Engineer: What is the target?

Analyst: A PTS EIIB type-2 domain-containing protein from the Terrabacteria group. Our binder is an antibody Fv.

Engineer: Here is the target sequence: MSQTILVACGTGVATSTHVATALTARLKERGLAVQTKQCRVQDITANLAGVSLVVSTAAAPDSLPVPVLSGVPLLTGIGADDLVDSAESILREKS

And the starting heavy and light chains: VH: EVQLVESGGGLVQPGGSLRLSCAASGFTIDDYVMHWVRQAPGKGLEWVASILLSYGYIYYADSVKGRFTISADTSKNTAYLQMNSLRAEDTAVYYCARDDVDDDILKMYWGQGTLVTVSS VL: DIQMTQSPSSLSASVGDRVTITCRASQSIGYALAWYQQKPGKAPKLLIYSGDILASGVPSRFSGSRSGTDFTLTISSLQPEDFATYYCQQYYSSVHTFGQGTKVEIK

Where is the site?

Analyst: It spans the target's G10–T11 loop with nearby T57, a helix bearing H18, T21 and R26, and the stretch from S70 to D82. Numbering is sequential along each chain. Structures and binding outcomes here are model predictions, not lab measurements.

Engineer: Each design is compared with the template, the best so far. True or false: heavy D104S is predicted to bind less tightly than the start.

Analyst: True, far less. In CDR-H3, D104 hydrogen-bonds to the backbone of target G10 and T11 and to the T11 and T57 side chains. With serine, no reliable pose emerges. It probably lacks the reach and charge to engage that cluster of donors.

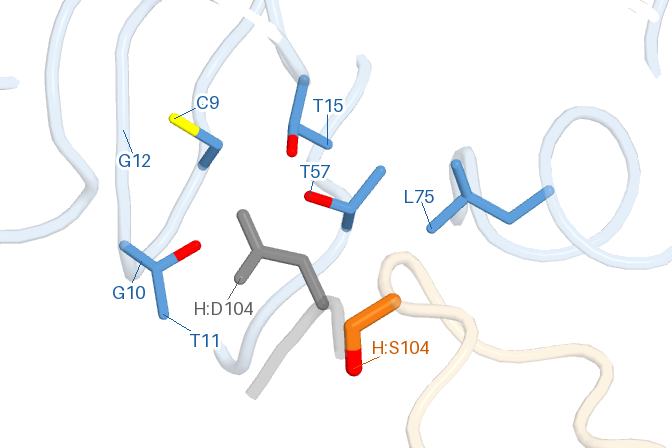
Heavy D104S overlaid on the template's pose near target G10, T11 and T57, with the old side chain gray, the new orange and the target blue. The close-ups each come from a single predicted structure, whose polar contacts are dashed; the text follows the consensus of the predictions, so the two can differ.

Engineer: Would light S93H be worth keeping for binding?

Analyst: Not especially; predicted binding barely changes. This CDR-L3 serine only grazes target G77, and histidine adds only glancing contact with R26 and D81.

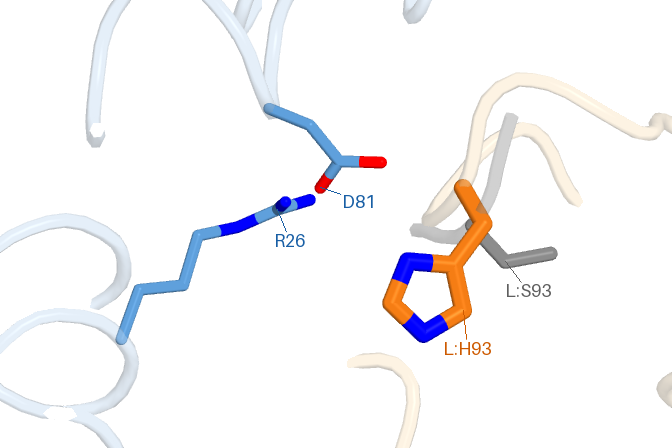
Light S93H beside target R26 and D81.

Engineer: What is the expected outcome of heavy Y57N/D104H?

Analyst: Severely impaired binding, with no dependable pose. In the template, Y57 of CDR-H2 lies against target I78, G79 and D82. Asparagine offers less surface, and histidine removes the carboxylate at 104, which could be explanation enough.

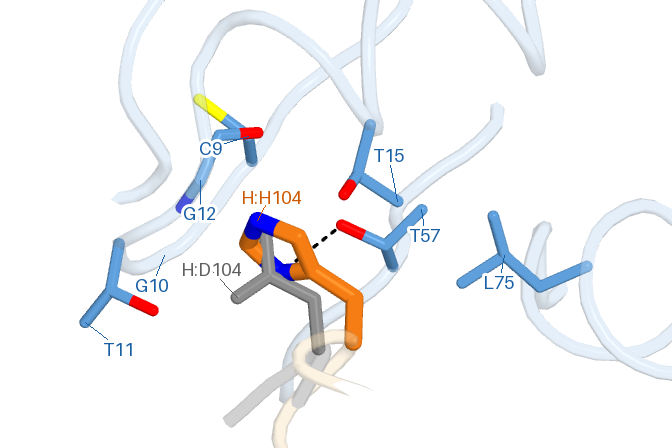
Heavy D104H near target G10, T11 and T57.

Engineer: Is binding gained or reduced with light Y31V?

Analyst: Neither, in the model. The CDR-L1 tyrosine rests on target H18 and T21, while valine reaches only H18. Heavy V101 and D103 pick up contacts with target L75 and T11 respectively, perhaps compensating.

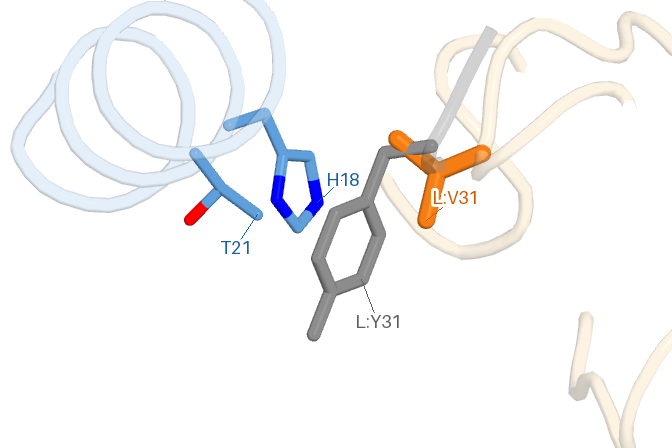
Light Y31V beside target H18 and T21.

Engineer: How would you categorise heavy D99L/D103N?

Analyst: Affinity-enhancing, as predicted, so it becomes the template. Both CDR-H3 positions keep their neighbours: 99 sits against target T76, and 103 skims G10, T11 and A58. Heavy L52 gains contact with target I78. Shedding two charges without salt-bridge partners may make burial easier, but neither change is isolated.

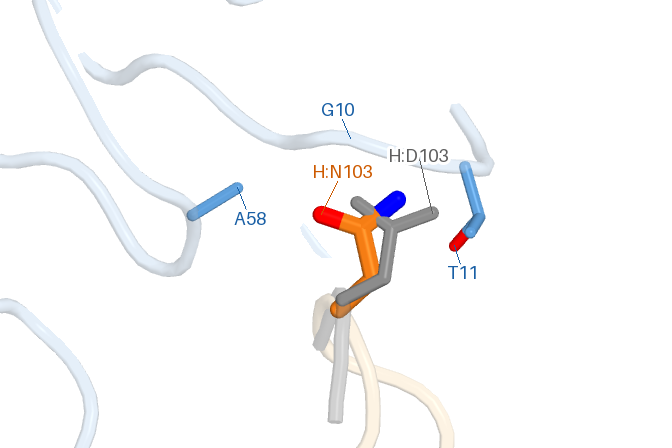
Heavy D103N near target G10, T11 and A58.

Engineer: Should heavy V101L/D104N count as a gain-of-binding variant?

Analyst: No, it is predicted to lose heavily, and the pose becomes uncertain. Leucine might crowd target V72, which V101 touches. Asparagine keeps aspartate's shape but is neutral and swaps an acceptor for a donor, probably a poor match for the G10–T11 loop.

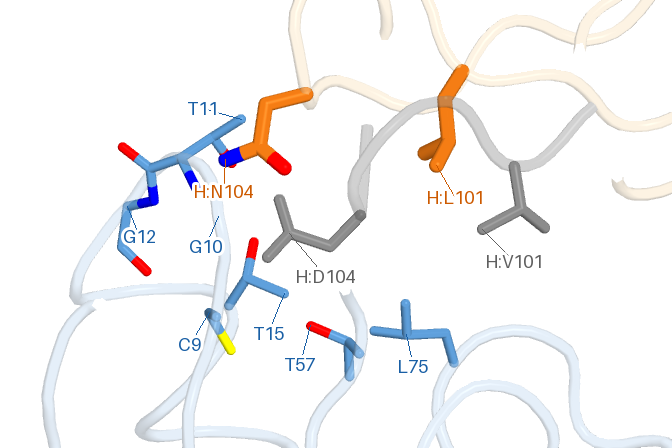
Heavy V101L/D104N overlaid on the template's pose, with target G10, T11 and T57.

Engineer: True or false: light G30V weakens predicted binding.

Analyst: False; it strengthens it, and the template takes it on. The CDR-L1 glycine makes no lasting contact, whereas valine settles against target T21 and A22. Their methyl groups plausibly suit a small nonpolar side chain.

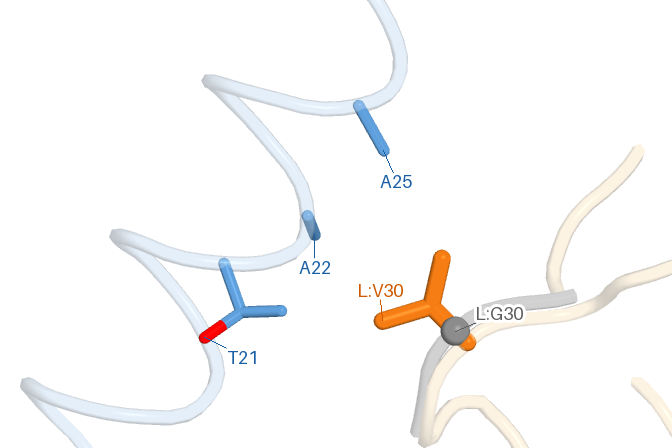
Light G30V beside target T21, A22 and A25.

Engineer: Is heavy N103S worth adopting?

Analyst: Not really; computed binding hardly moves. Asparagine now leans on target A58, and serine merely brushes it along with G10, T57 and L75. The position seems to contribute little.

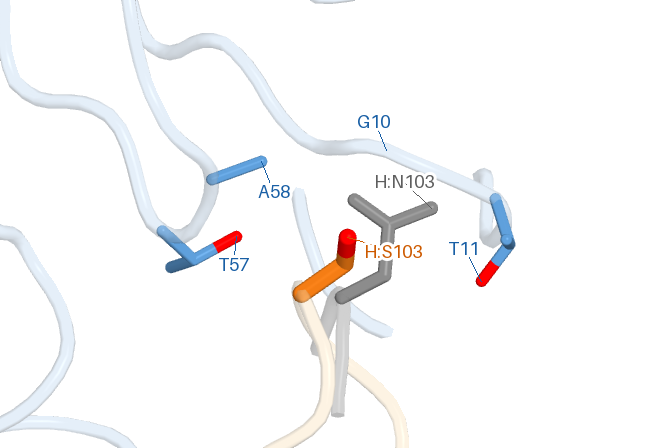
Heavy N103S near target G10, T57 and A58.

Engineer: What should we expect from light Y31E?

Analyst: Binding likely comparable to the template's. Like valine, glutamate keeps target H18 and gives up T21, while light V30 trades target A22 for A25. The aromatic ring looks dispensable.

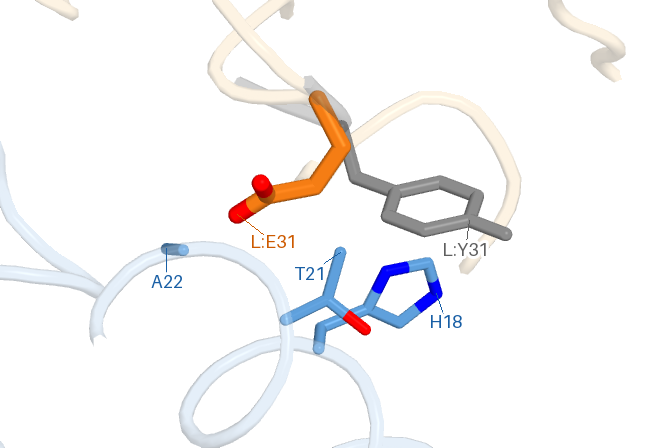
Light Y31E beside target H18, T21 and A22.

Engineer: Does heavy L52F/light S50N gain or reduce binding?

Analyst: Neither, by the prediction. In CDR-H2, phenylalanine extends leucine's contact with target I78 to V72, P73 and T76. In CDR-L2, asparagine still touches target H18, but the backbone hydrogen bond to it disappears. The effects may cancel, or both may be small.

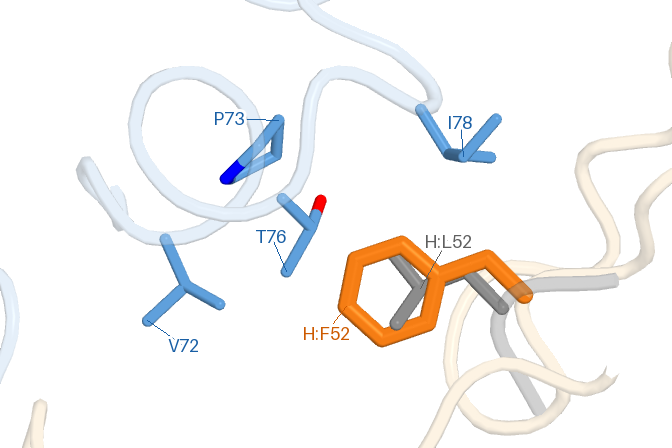
Heavy L52F among target V72, P73, T76 and I78.

Engineer: Which category fits heavy Y57W/D104V?

Analyst: Strongly affinity-reducing, in the model. Tryptophan gains target P73 and a hydrogen bond to D82 but leaves I78, as does heavy L52. Valine touches only target T15, forfeiting all of D104's hydrogen bonds. That is the likelier cause, given the other replacements there.

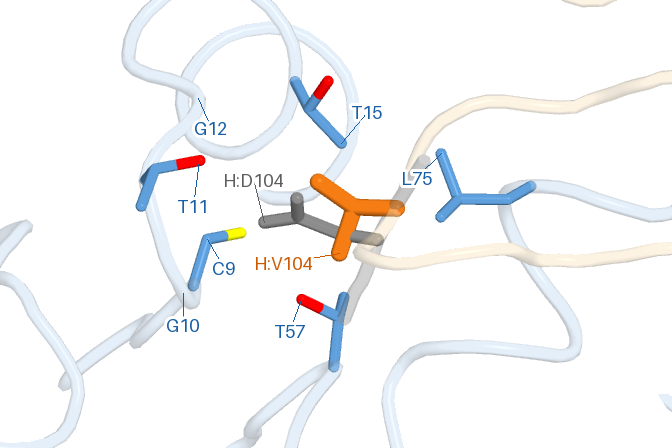
Heavy D104V near target G10, T11, T15 and T57.

Engineer: Is heavy Y59W/L99V a gain-of-binding variant?

Analyst: No, predicted binding falls. At 59 in CDR-H2, tryptophan still covers target I78 and G79 but loses tyrosine's hydrogen bond to D82. The shorter valine scarcely reaches target T76. Either loss could be responsible.

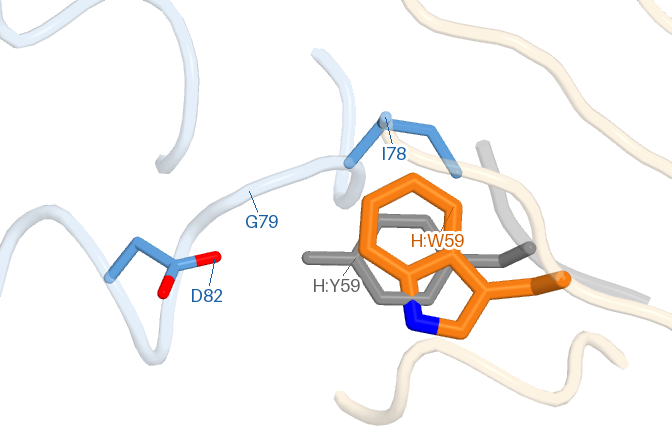
Heavy Y59W beside target I78, G79 and D82.

Engineer: True or false: heavy L52F/light Y91T is expected to bind less tightly.

Analyst: False; it is expected to bind more tightly and becomes the template. Phenylalanine spans target V72, T76 and I78, while threonine in CDR-L3 largely gives up tyrosine's contact with G77. Heavy H35, Y55 and D104 gain packing against target I78, P73 and T57 respectively. The smaller residue may let the heavy chain seat better, but L52F is neutral with its earlier partner, so credit stays with the pair.

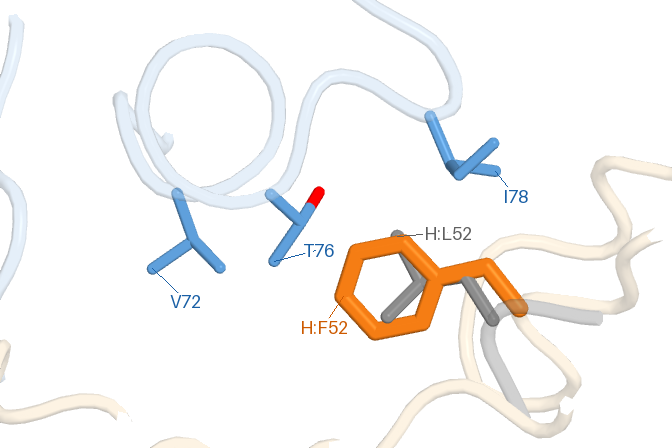
Heavy L52F against target V72, T76 and I78.

Engineer: Would light S50N/T91K be worth keeping?

Analyst: Not particularly; modelled binding is about level. Lysine gains a hydrogen bond to the target's T76 backbone, while position 50 again loses its bond to H18, possibly an even trade.

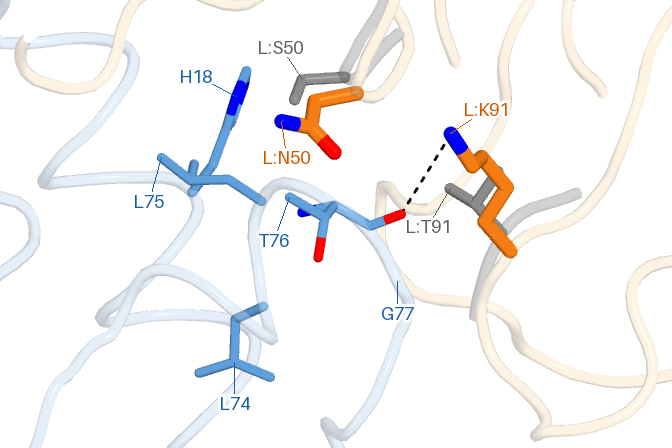
Light S50N/T91K near target H18, T76 and G77.

Engineer: What is the forecast for light Y31R/H96V?

Analyst: Binding is likely much impaired. Arginine keeps only target H18, as the tolerated valine and glutamate do. H96 in CDR-L3 hydrogen-bonds to the target's G77 backbone and nestles against G77 and I78, whereas V96 barely reaches I78. I suspect that loss, though arginine's charge could contribute.

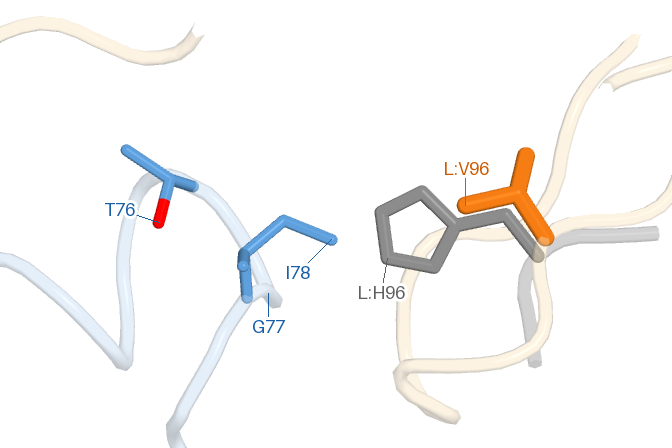
Light H96V near target T76, G77 and I78.

Engineer: Is binding gained or reduced with heavy L99F/light Y31D?

Analyst: Sharply reduced, the model suggests. Aspartate hydrogen-bonds to target H18 but leaves T21. F99 still meets target T76, yet heavy F52 loses that contact and heavy Y55 loses target S70 and P73. The larger ring may displace CDR-H2, though the two changes cannot be separated.

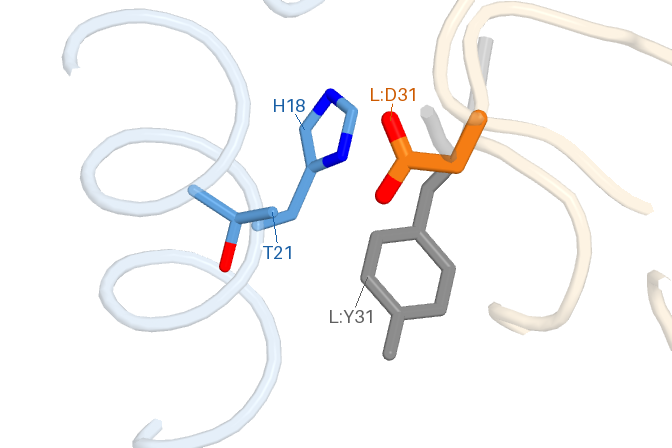
Light Y31D beside target H18 and T21.

Engineer: Which design is best overall?

Analyst: The one carrying heavy L52F/D99L/D103N and light G30V/Y91T. It has a confidently modelled interface and is predicted to bind far better than the start.

Its sequence is: VH: EVQLVESGGGLVQPGGSLRLSCAASGFTIDDYVMHWVRQAPGKGLEWVASIFLSYGYIYYADSVKGRFTISADTSKNTAYLQMNSLRAEDTAVYYCARLDVDNDILKMYWGQGTLVTVSS VL: DIQMTQSPSSLSASVGDRVTITCRASQSIVYALAWYQQKPGKAPKLLIYSGDILASGVPSRFSGSRSGTDFTLTISSLQPEDFATYYCQQTYSSVHTFGQGTKVEIK

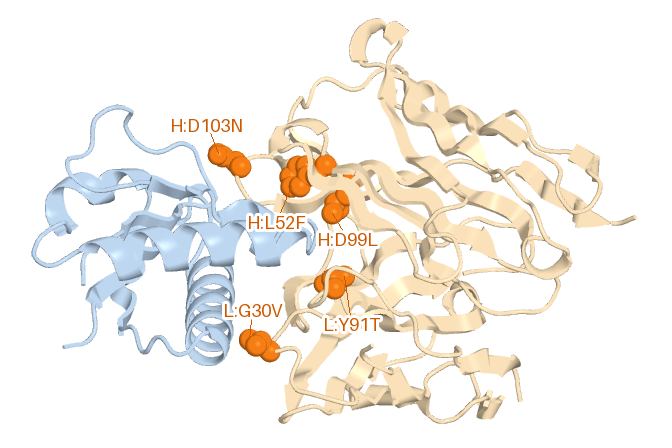
The final complex, with the target pale blue, the binder pale orange and side chains differing from the start as orange spheres.

Engineer: So what does this target want from a binder?

Analyst: The predictions favor, above all, aspartate at heavy 104, accepting hydrogen bonds from the target's G10–T11 loop and T57. Every design replacing it fares far worse, although only serine is tested alone.

They also favor nonpolar cover over target V72, T76 and I78, supplied by heavy F52, Y57, Y59 and L99, with hydrogen bonds from heavy Y59 to target D82 and light H96 to the G77 backbone. Along the helix, they favor a small hydrophobic residue at light 30. Light D52 and Y92 hold hydrogen bonds there throughout the best design's contact with target H18, R26 and E29, but their importance is untested.

Light 31 and 93 and heavy 103 tolerate some variation, and light 91 needs no aromatic ring. On the evidence of paired changes, the predictions argue against shrinking or enlarging heavy L99, or giving up the hydrogen bonds of heavy Y59 and light H96.